The target is a bacterial peptidase M14.

Target sequence: MATAWVDVADNAVKIGLGSLLTILGGGLTLKLTQKHELKKEAAVQGLKDKEIKTKRYVEFLTLSQSLMQKYLYEQCEANNDDYLAYLRIHNEITITSGLAIRKAAFKLQFDVSTFIFYNKIHDTELINALRDKARNSVSMFQAIVNEEICNGKFGTASQ

Starting binder, a 64-residue minibinder: VIKLIKFLLKIEDKLYKILAAIKRNDGDDDDDDDGDDIVDFLYDILDILDFIMFILLRIAAREQ

The two are predicted to dock like this:
């Protein structure tokens, strides 16, 4: 009677261990295969991400310069459709970019907004100074994103 | 209000010149010391000045 219980327990351990090893072996093989495919997809995704980022940066720069030109002699209002589109692209850059690019994009958006909202103040020297600040912010943003695109410095927003 | 805005713009210009001088004097890429803290502090001051100037611009526009 006691020997029969030991035999049942011994057989249960052997079957359980064999099943466990089979599951672990299958799981390990599956994980290794998934790891290799994830590496290949990451490389392709990295090229796509660079293309998408470059397109966003160019669109943001184009809208920045377009707003400064359009509102050179007329005042922009906060609910204008072109300004709302500018805010959308700024948000897209902000949520997808590292700290250095986020700071440069915000400064550019801030300086452009300040110029186009206050370009009717009765002081031409001040208006020209606001315009010059916005132009300098365009140049600074161009330099920073050029470093990322050429050198890969600033990475994704996860940093 | 406009005079104050112009004064703040002059201060901001001086701060950018100080930043440029710091980067020129550092002149290297192994800058992991007190220089980075000073640059970060100066950028924070510049951000505050920009915000103050925006508020003052809004006030100046209302008074016109």
């Amino acid at each position: 009677m006691a020997t029969a219980w030991v035999d049942v327990a011994d057989n249960a351990v052997k079957i359980g261990l064999g099943s466990l090893l089979t599951i672990l072996g299958g799981g390990l093989t599956l994980k290794l295969t998934q790891k290799h495919e994830l590496k290949k997809e990451a490389a392709v995704q990295g090229l796509k991400d660079k293309e998408i980022k470059t397109k966003r940066y160019v669109e943001f720069l184009t809208l920045s310069q377009s707003l400064m030109q359009k509102y050179l002699y007329e005042q922009c209002e906060a609910n204008n459709d072109d300004y709302l589109a500018y805010l959308r692209i700024h948000n897209e850059i902000t949520i997808t970019s590292g700290l250095a690019i986020r700071k440069a994009a915000f400064k550019l958006q801030f300086d452009v907004s300040t110029f186009i909202f206050y370009n009717k103040i009765h002081d031409t020297e001040l208006i020209n100074a606001l315009r010059d600040k916005a132009r300098n912010s365009v140049s600074m943003f161009q330099a920073i994103v050029n470093e990322e695109i050429c050198n890969g410095k600033f990475g994704t927003a996860s940093q | 209000v406009i005079k104050l805005i112009k004064f703040l713009l002059k201060i901001e210009d001086k701060l950018y010149k100080i930043l440029a001088a710091i980067k020129r004097n550092d002149g290297d890429d192994d800058d992991d010391d007190d220089g980075d803290d000073i640059v970060d502090f100066l950028y924070d001051i510049l951000d505050i000045l920009d915000f103050i100037m925006f508020i003052l611009l809004r006030i100046a526009a209302r008074e016109q």

All structures and binding outcomes here are computer predictions, not measurements.

## Variant 1: Q64→M

The mutation Q64→M, at the binder's C-terminus, ranks far worse than the starting design, which remains the incumbent. Q64 lies against the target loop at I121 and H122 and forms a hydrogen bond to the H122 backbone. The variant cannot be placed reliably on the target. Methionine is similar in length but has no amide, so the loss of a polar anchor is a plausible cause.

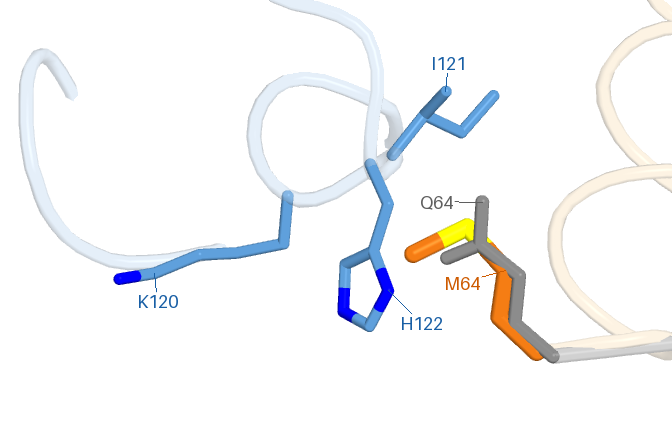
Q64→M near target K120, I121 and H122, overlaid on the earlier pose, with the old side chain gray, the new one orange and target residues blue. Each close-up shows one of several predicted models, with close polar atoms joined by dashes; the discussion ignores those that don't recur across predictions.

## Variant 2: I2→Y/L9→T

With I2→Y/L9→T in the binder's first helix, predicted binding is far worse. In the incumbent, I2 touches target D123 and L9 rests against target K133, whereas the variant has no dependable binding mode. Tyrosine adds bulk, and threonine is smaller, more polar and less suited to a helix than leucine. Either mutation could be responsible.

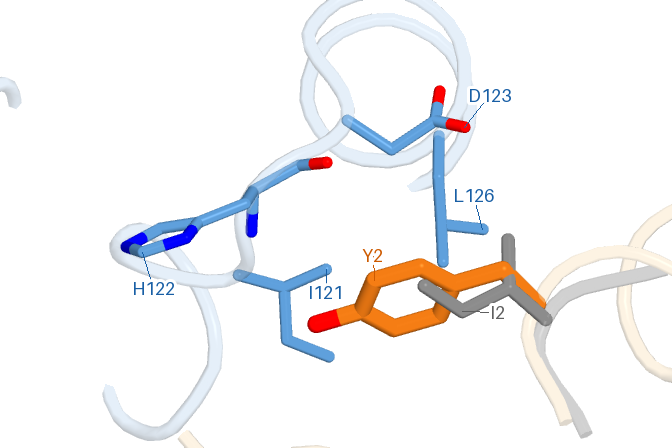
I2→Y overlaid on the earlier pose, beside target I121, H122, D123 and L126.

## Variant 3: I5→K

I5→K ranks far below the incumbent. Binder I5 makes a hydrophobic contact with target L126, and with lysine in its place the position of the binder becomes uncertain. A charged group is probably costly to bury against this leucine.

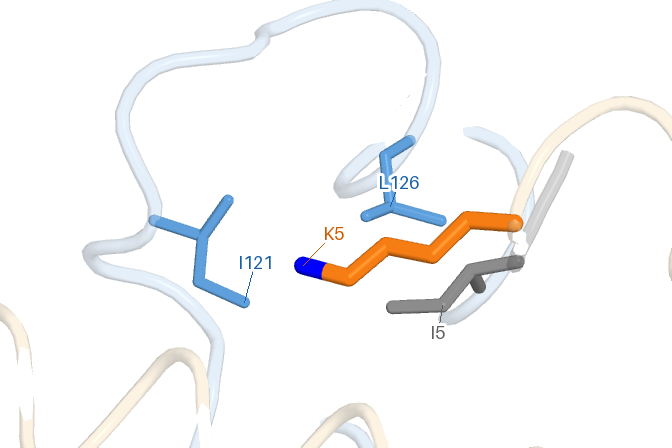
I5→K overlaid on the earlier pose, with target I121 and L126.

## Variant 4: L9→I

L9→I leaves the ranking about the same and is not carried forward. Isoleucine keeps the contact with target K133 and also reaches A129. Elsewhere, binder E12 gains a salt bridge to target K107, while binder Y16 trades its hydrogen bond to K107 for one to the backbone of N136. The site appears to accept either aliphatic isomer.

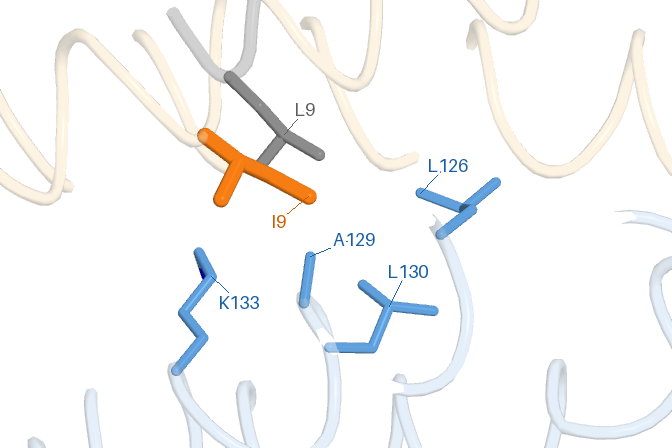
L9→I among target L126, A129, L130 and K133.

## Variant 5: L57→P

The variant carrying L57→P is predicted to bind far worse. L57, in the binder's second helix, sits in a hydrophobic patch formed by target Y118, L126 and L130. No reliable complex emerges with proline, which lacks a backbone NH and probably distorts the helix while leaving the patch unfilled.

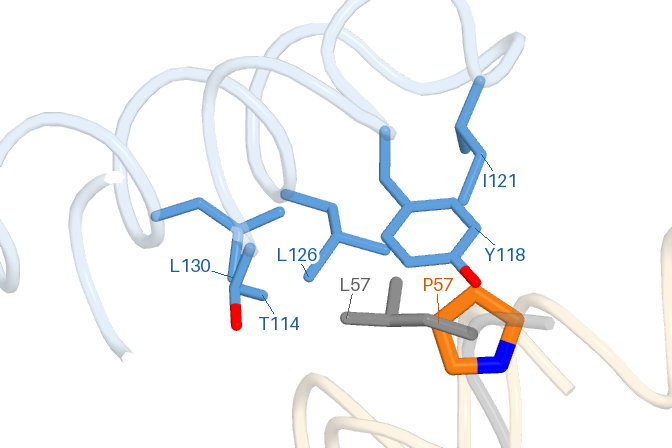
L57→P overlaid on the earlier pose, facing target T114, Y118, I121, L126 and L130.

## Variant 6: D50→N

D50→N ranks level with the incumbent, which stays in place. Binder D50 forms salt bridges with target K107 and K133 and touches F110, but it also lies near the like-charged D111. Asparagine keeps the F110 contact and hydrogen-bonds to K133. Relief from repulsion by D111 may offset the lost salt bridges.

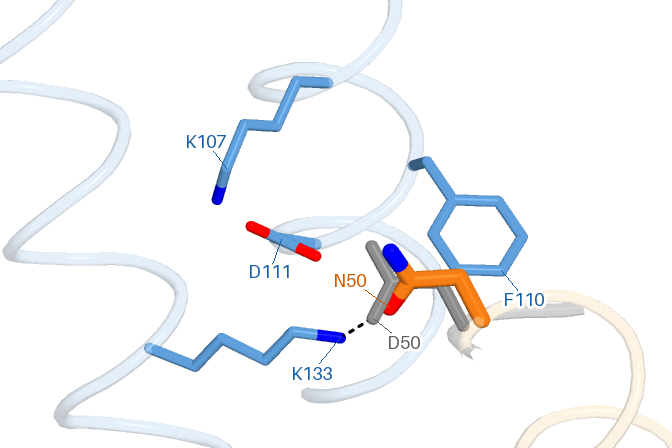
D50→N with target K107, F110, D111 and K133.

## Variant 7: L57→F

For L57→F, the ranking is far worse. The leucine's fit against target Y118, L126 and L130 gives way to an uncertain binding mode. Phenylalanine is also hydrophobic, so shape is the likely problem: a larger, rigid ring may not fit the space between these residues.

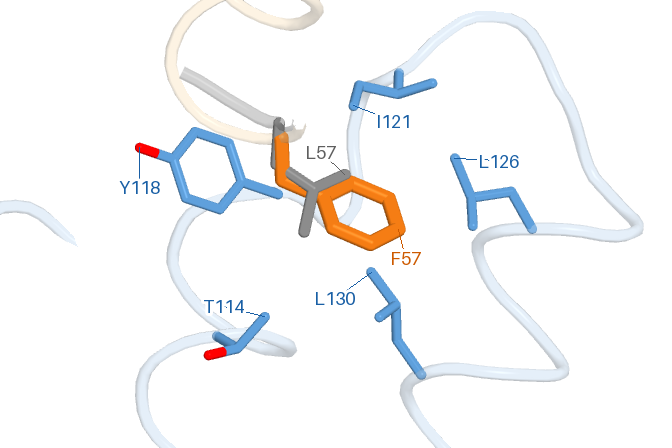
L57→F overlaid on the earlier pose, facing target T114, Y118, I121, L126 and L130.

## Variant 8: E12→R

Reversing a charge in the first helix with E12→R makes predicted binding far worse. Binder E12 forms a salt bridge with target K133, and the arginine variant settles into no trustworthy arrangement. With target K107 also nearby, the mutation probably turns attraction into repulsion.

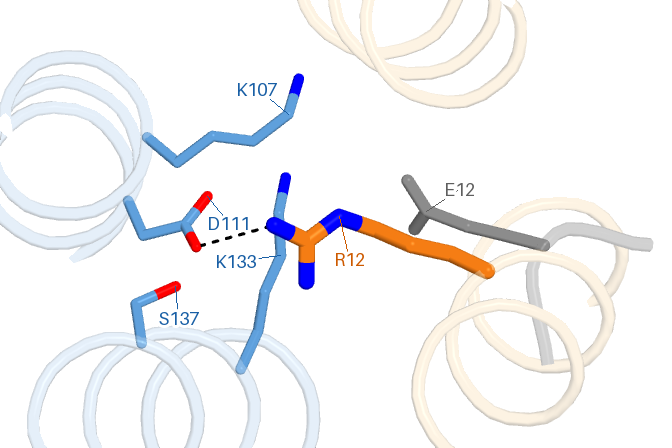
E12→R near target K107, D111, K133 and S137.

## Variant 9: I5→W/Q64→T

I5→W/Q64→T ranks far worse, so the starting design is still the incumbent. Binder I5 normally meets target L126, and Q64 meets the loop at I121 and H122, but the variant's placement is unreliable. Tryptophan may crowd the first site, and threonine may be too short for the second. Their effects cannot be separated.

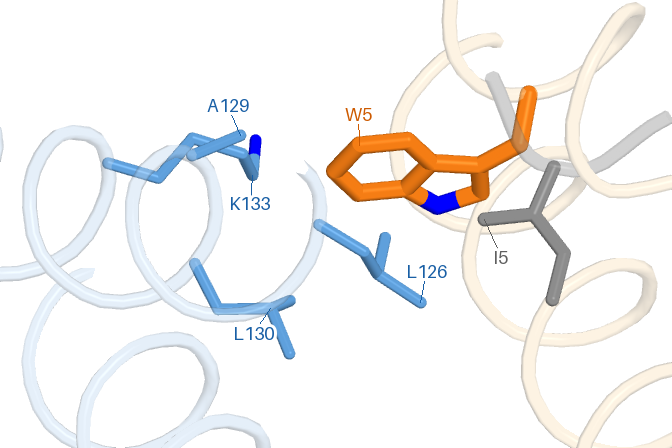
I5→W near target L126, A129, L130 and K133.

## Variant 10: L19→F/Y43→F

L19→F/Y43→F ranks better and becomes the incumbent. Neither original residue holds a steady contact with the target. Now F19, in the binder's first helix, lies against target M140, A143 and I144, while F43, in the second, meets K103, A104, K107, M140 and I144. The rings appear to cover an additional hydrophobic surface, although this variant alone cannot apportion the credit.

Other contacts shift as well. Binder L9 gains target A129 and L130, and binder E12 moves its salt bridge from K133 to K107. Binder I2 loses its contact with D123, and Y16 its hydrogen bond to K107.

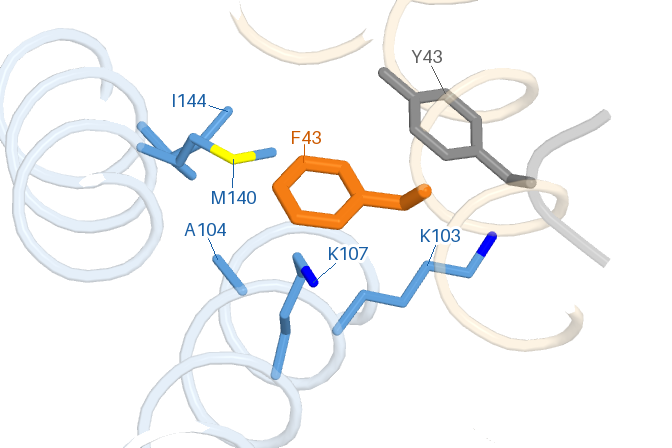
Y43→F with target K103, A104, K107, M140 and I144.

## Variant 11: F54→V

Predicted binding is better with F54→V, and the mutation is carried forward. In the second helix, F54 touches target F110 and Y118, whereas valine keeps only the F110 contact. The contacts therefore do not explain the gain. One possibility is that a smaller side chain lets the helix sit more comfortably against these target rings.

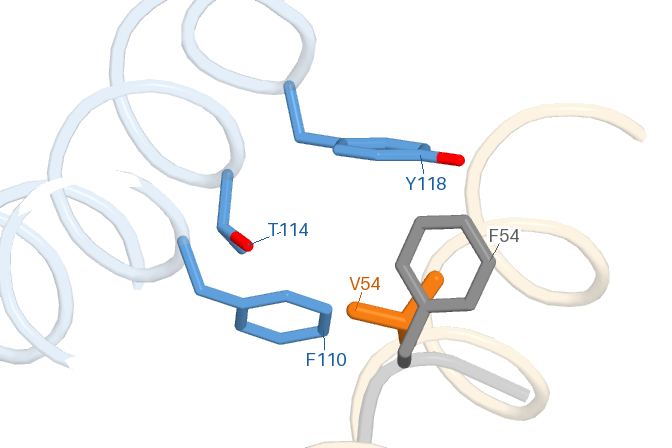
F54→V beside target F110, T114 and Y118.

## Variant 12: F43→H

F43→H ranks far worse than the incumbent. Histidine retains the contact with target K103 but loses A104, K107, M140 and I144. Farther away, binder K6 loses target L126 and binder L9 loses A129. The smaller, more polar ring seems poorly suited to a site lined by hydrophobic residues and the carbon chains of lysines.

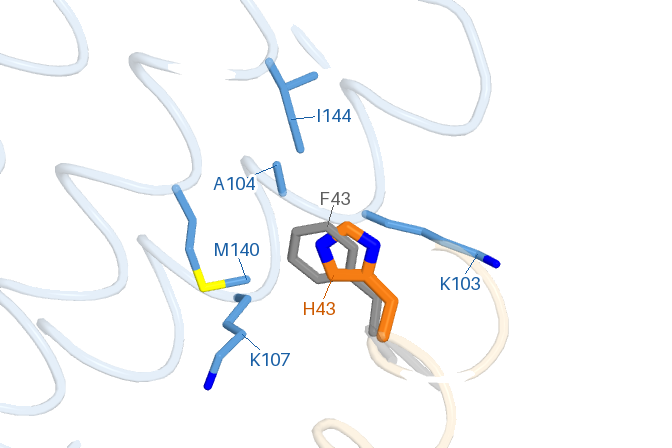
F43→H with target K103, A104, K107, M140 and I144.

## Variant 13: D50→S

The D50→S variant is predicted to bind worse and is set aside. Like asparagine earlier, serine gives up the salt bridges to target K107 and K133 while touching F110 and hydrogen-bonding to K133. Binder E12 gains a salt bridge to K133 but comes close to the acidic target D111, and binder A61 loses Y118.

Since asparagine was tolerated, charge loss alone is an incomplete explanation. Serine's smaller size may matter, though the two mutations were made in different incumbents.

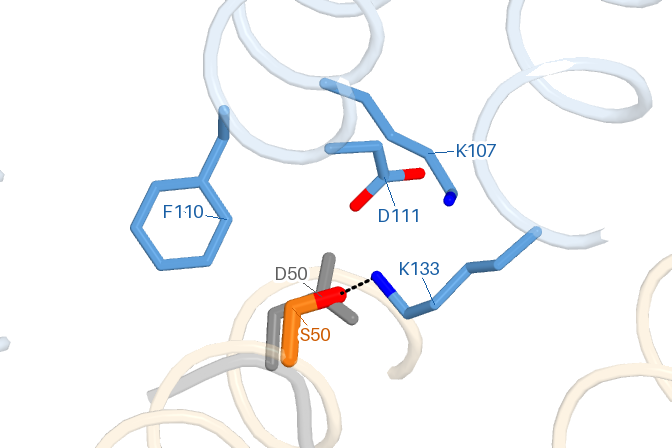
D50→S with target K107, F110, D111 and K133, the old binder overlaid on the new pose.

## Variant 14: E12→D

Shortening the side chain with E12→D gives a worse ranking, and the incumbent is unchanged. Aspartate keeps both the salt bridge to target K107 and the contact with K133, although binder K6 loses target L126. The local contacts offer no clear explanation. Shorter reach or aspartate's lower helix propensity could contribute.

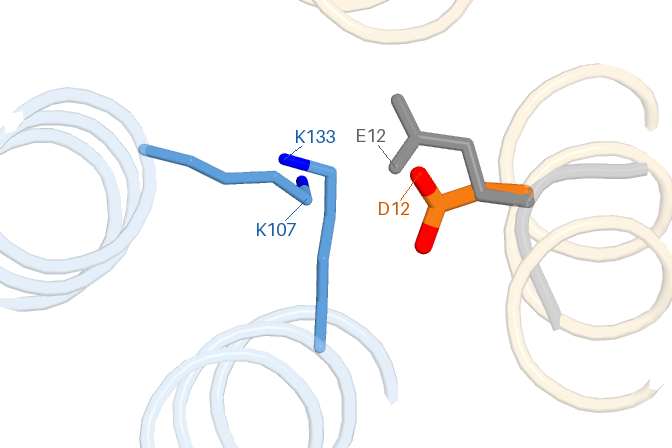
E12→D with target K107 and K133.

## Variant 15: A61→L

A61→L, near the end of the second helix, ranks better and yields a new incumbent. Alanine touches only target Y118, while leucine also reaches K120 and I121 in the adjoining loop. Binder V54 gains contact with Y118, and binder Q64 adds a hydrogen bond to the backbone of target K120. The larger aliphatic side chain probably fills unused space and steadies this end of the binder.

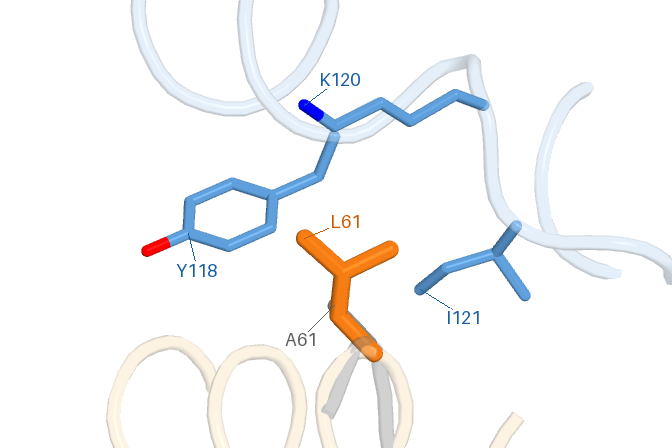
A61→L beside target Y118, K120 and I121.

## Variant 16: E12→Q

With E12→Q the design is predicted to bind worse, so glutamate is retained. Glutamine still touches target K133 and hydrogen-bonds to it, but the salt bridge to K107 disappears. Binder M53 gains target L130, while V54 loses Y118. Taken with the arginine and aspartate variants, this suggests that position 12 benefits from both the charge and the length of glutamate.

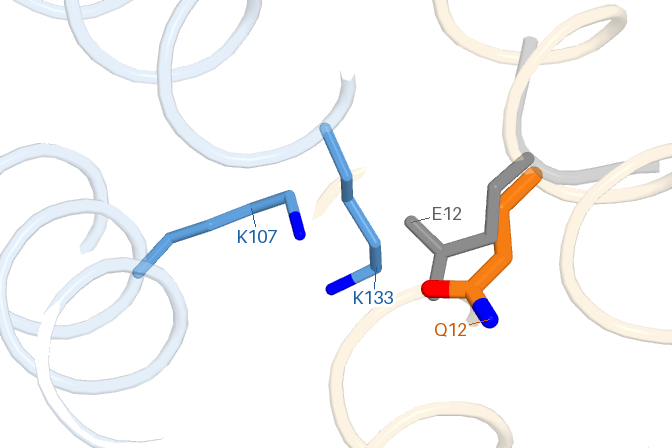
E12→Q with target K107 and K133.

## Variant 17: F43→Y

Restoring the original residue with F43→Y makes little difference to the ranking, and the incumbent keeps phenylalanine. Tyrosine contacts target K103, A104, K107 and M140, losing only I144. Either six-membered ring thus appears adequate. This points to L19→F as the likelier source of the gain in variant 10, although the reversion is made with V54 and L61 already present.

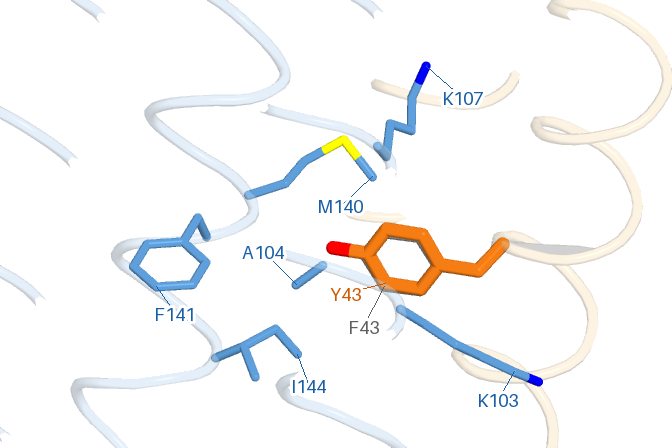
F43→Y among target K103, A104, K107, M140, F141 and I144.

## The best design and what the predictions favor

The best design is variant 15, which carries L19→F/Y43→F/F54→V/A61→L. It ranks far better than the starting design, and its interface is predicted with confidence.

Final sequence: VIKLIKFLLKIEDKLYKIFAAIKRNDGDDDDDDDGDDIVDFLFDILDILDFIMVILLRIALREQ

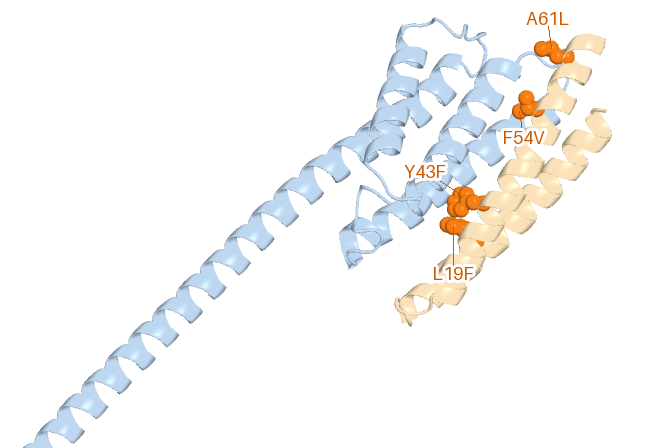
The final complex, with the target pale blue, the binder pale orange and the side chains that differ from the start as orange spheres.

The predictions favor hydrophobic coverage of two regions of the target. The surface around M140, A143 and I144, extending to K103 and A104, suits phenylalanine at binder position 19 and phenylalanine or tyrosine at 43.

The region spanning target F110, Y118, I121, L126 and L130 suits aliphatic side chains of the appropriate size. These are isoleucine at binder position 5, leucine or isoleucine at 9, valine at 54, and leucine at 57 and 61. More bulk is favored at 61, but less at 54.

Between these regions, target K107 and K133 favor glutamate at binder position 12 and aspartate at 50, where asparagine is also tolerated in the starting design. Glutamine at 64 appears to anchor the binder to the backbone of target K120 and H122. The final model also has salt bridges from binder K6 to target D123 and E125, K23 to E147, D26 and D36 to K153, and D44 to K103, though no variant tests them directly.

The predictions argue most strongly against lysine at binder position 5, arginine at 12, histidine at 43, proline or phenylalanine at 57, and methionine at 64. Aspartate or glutamine at 12 and serine at 50 carry smaller but clear predicted costs.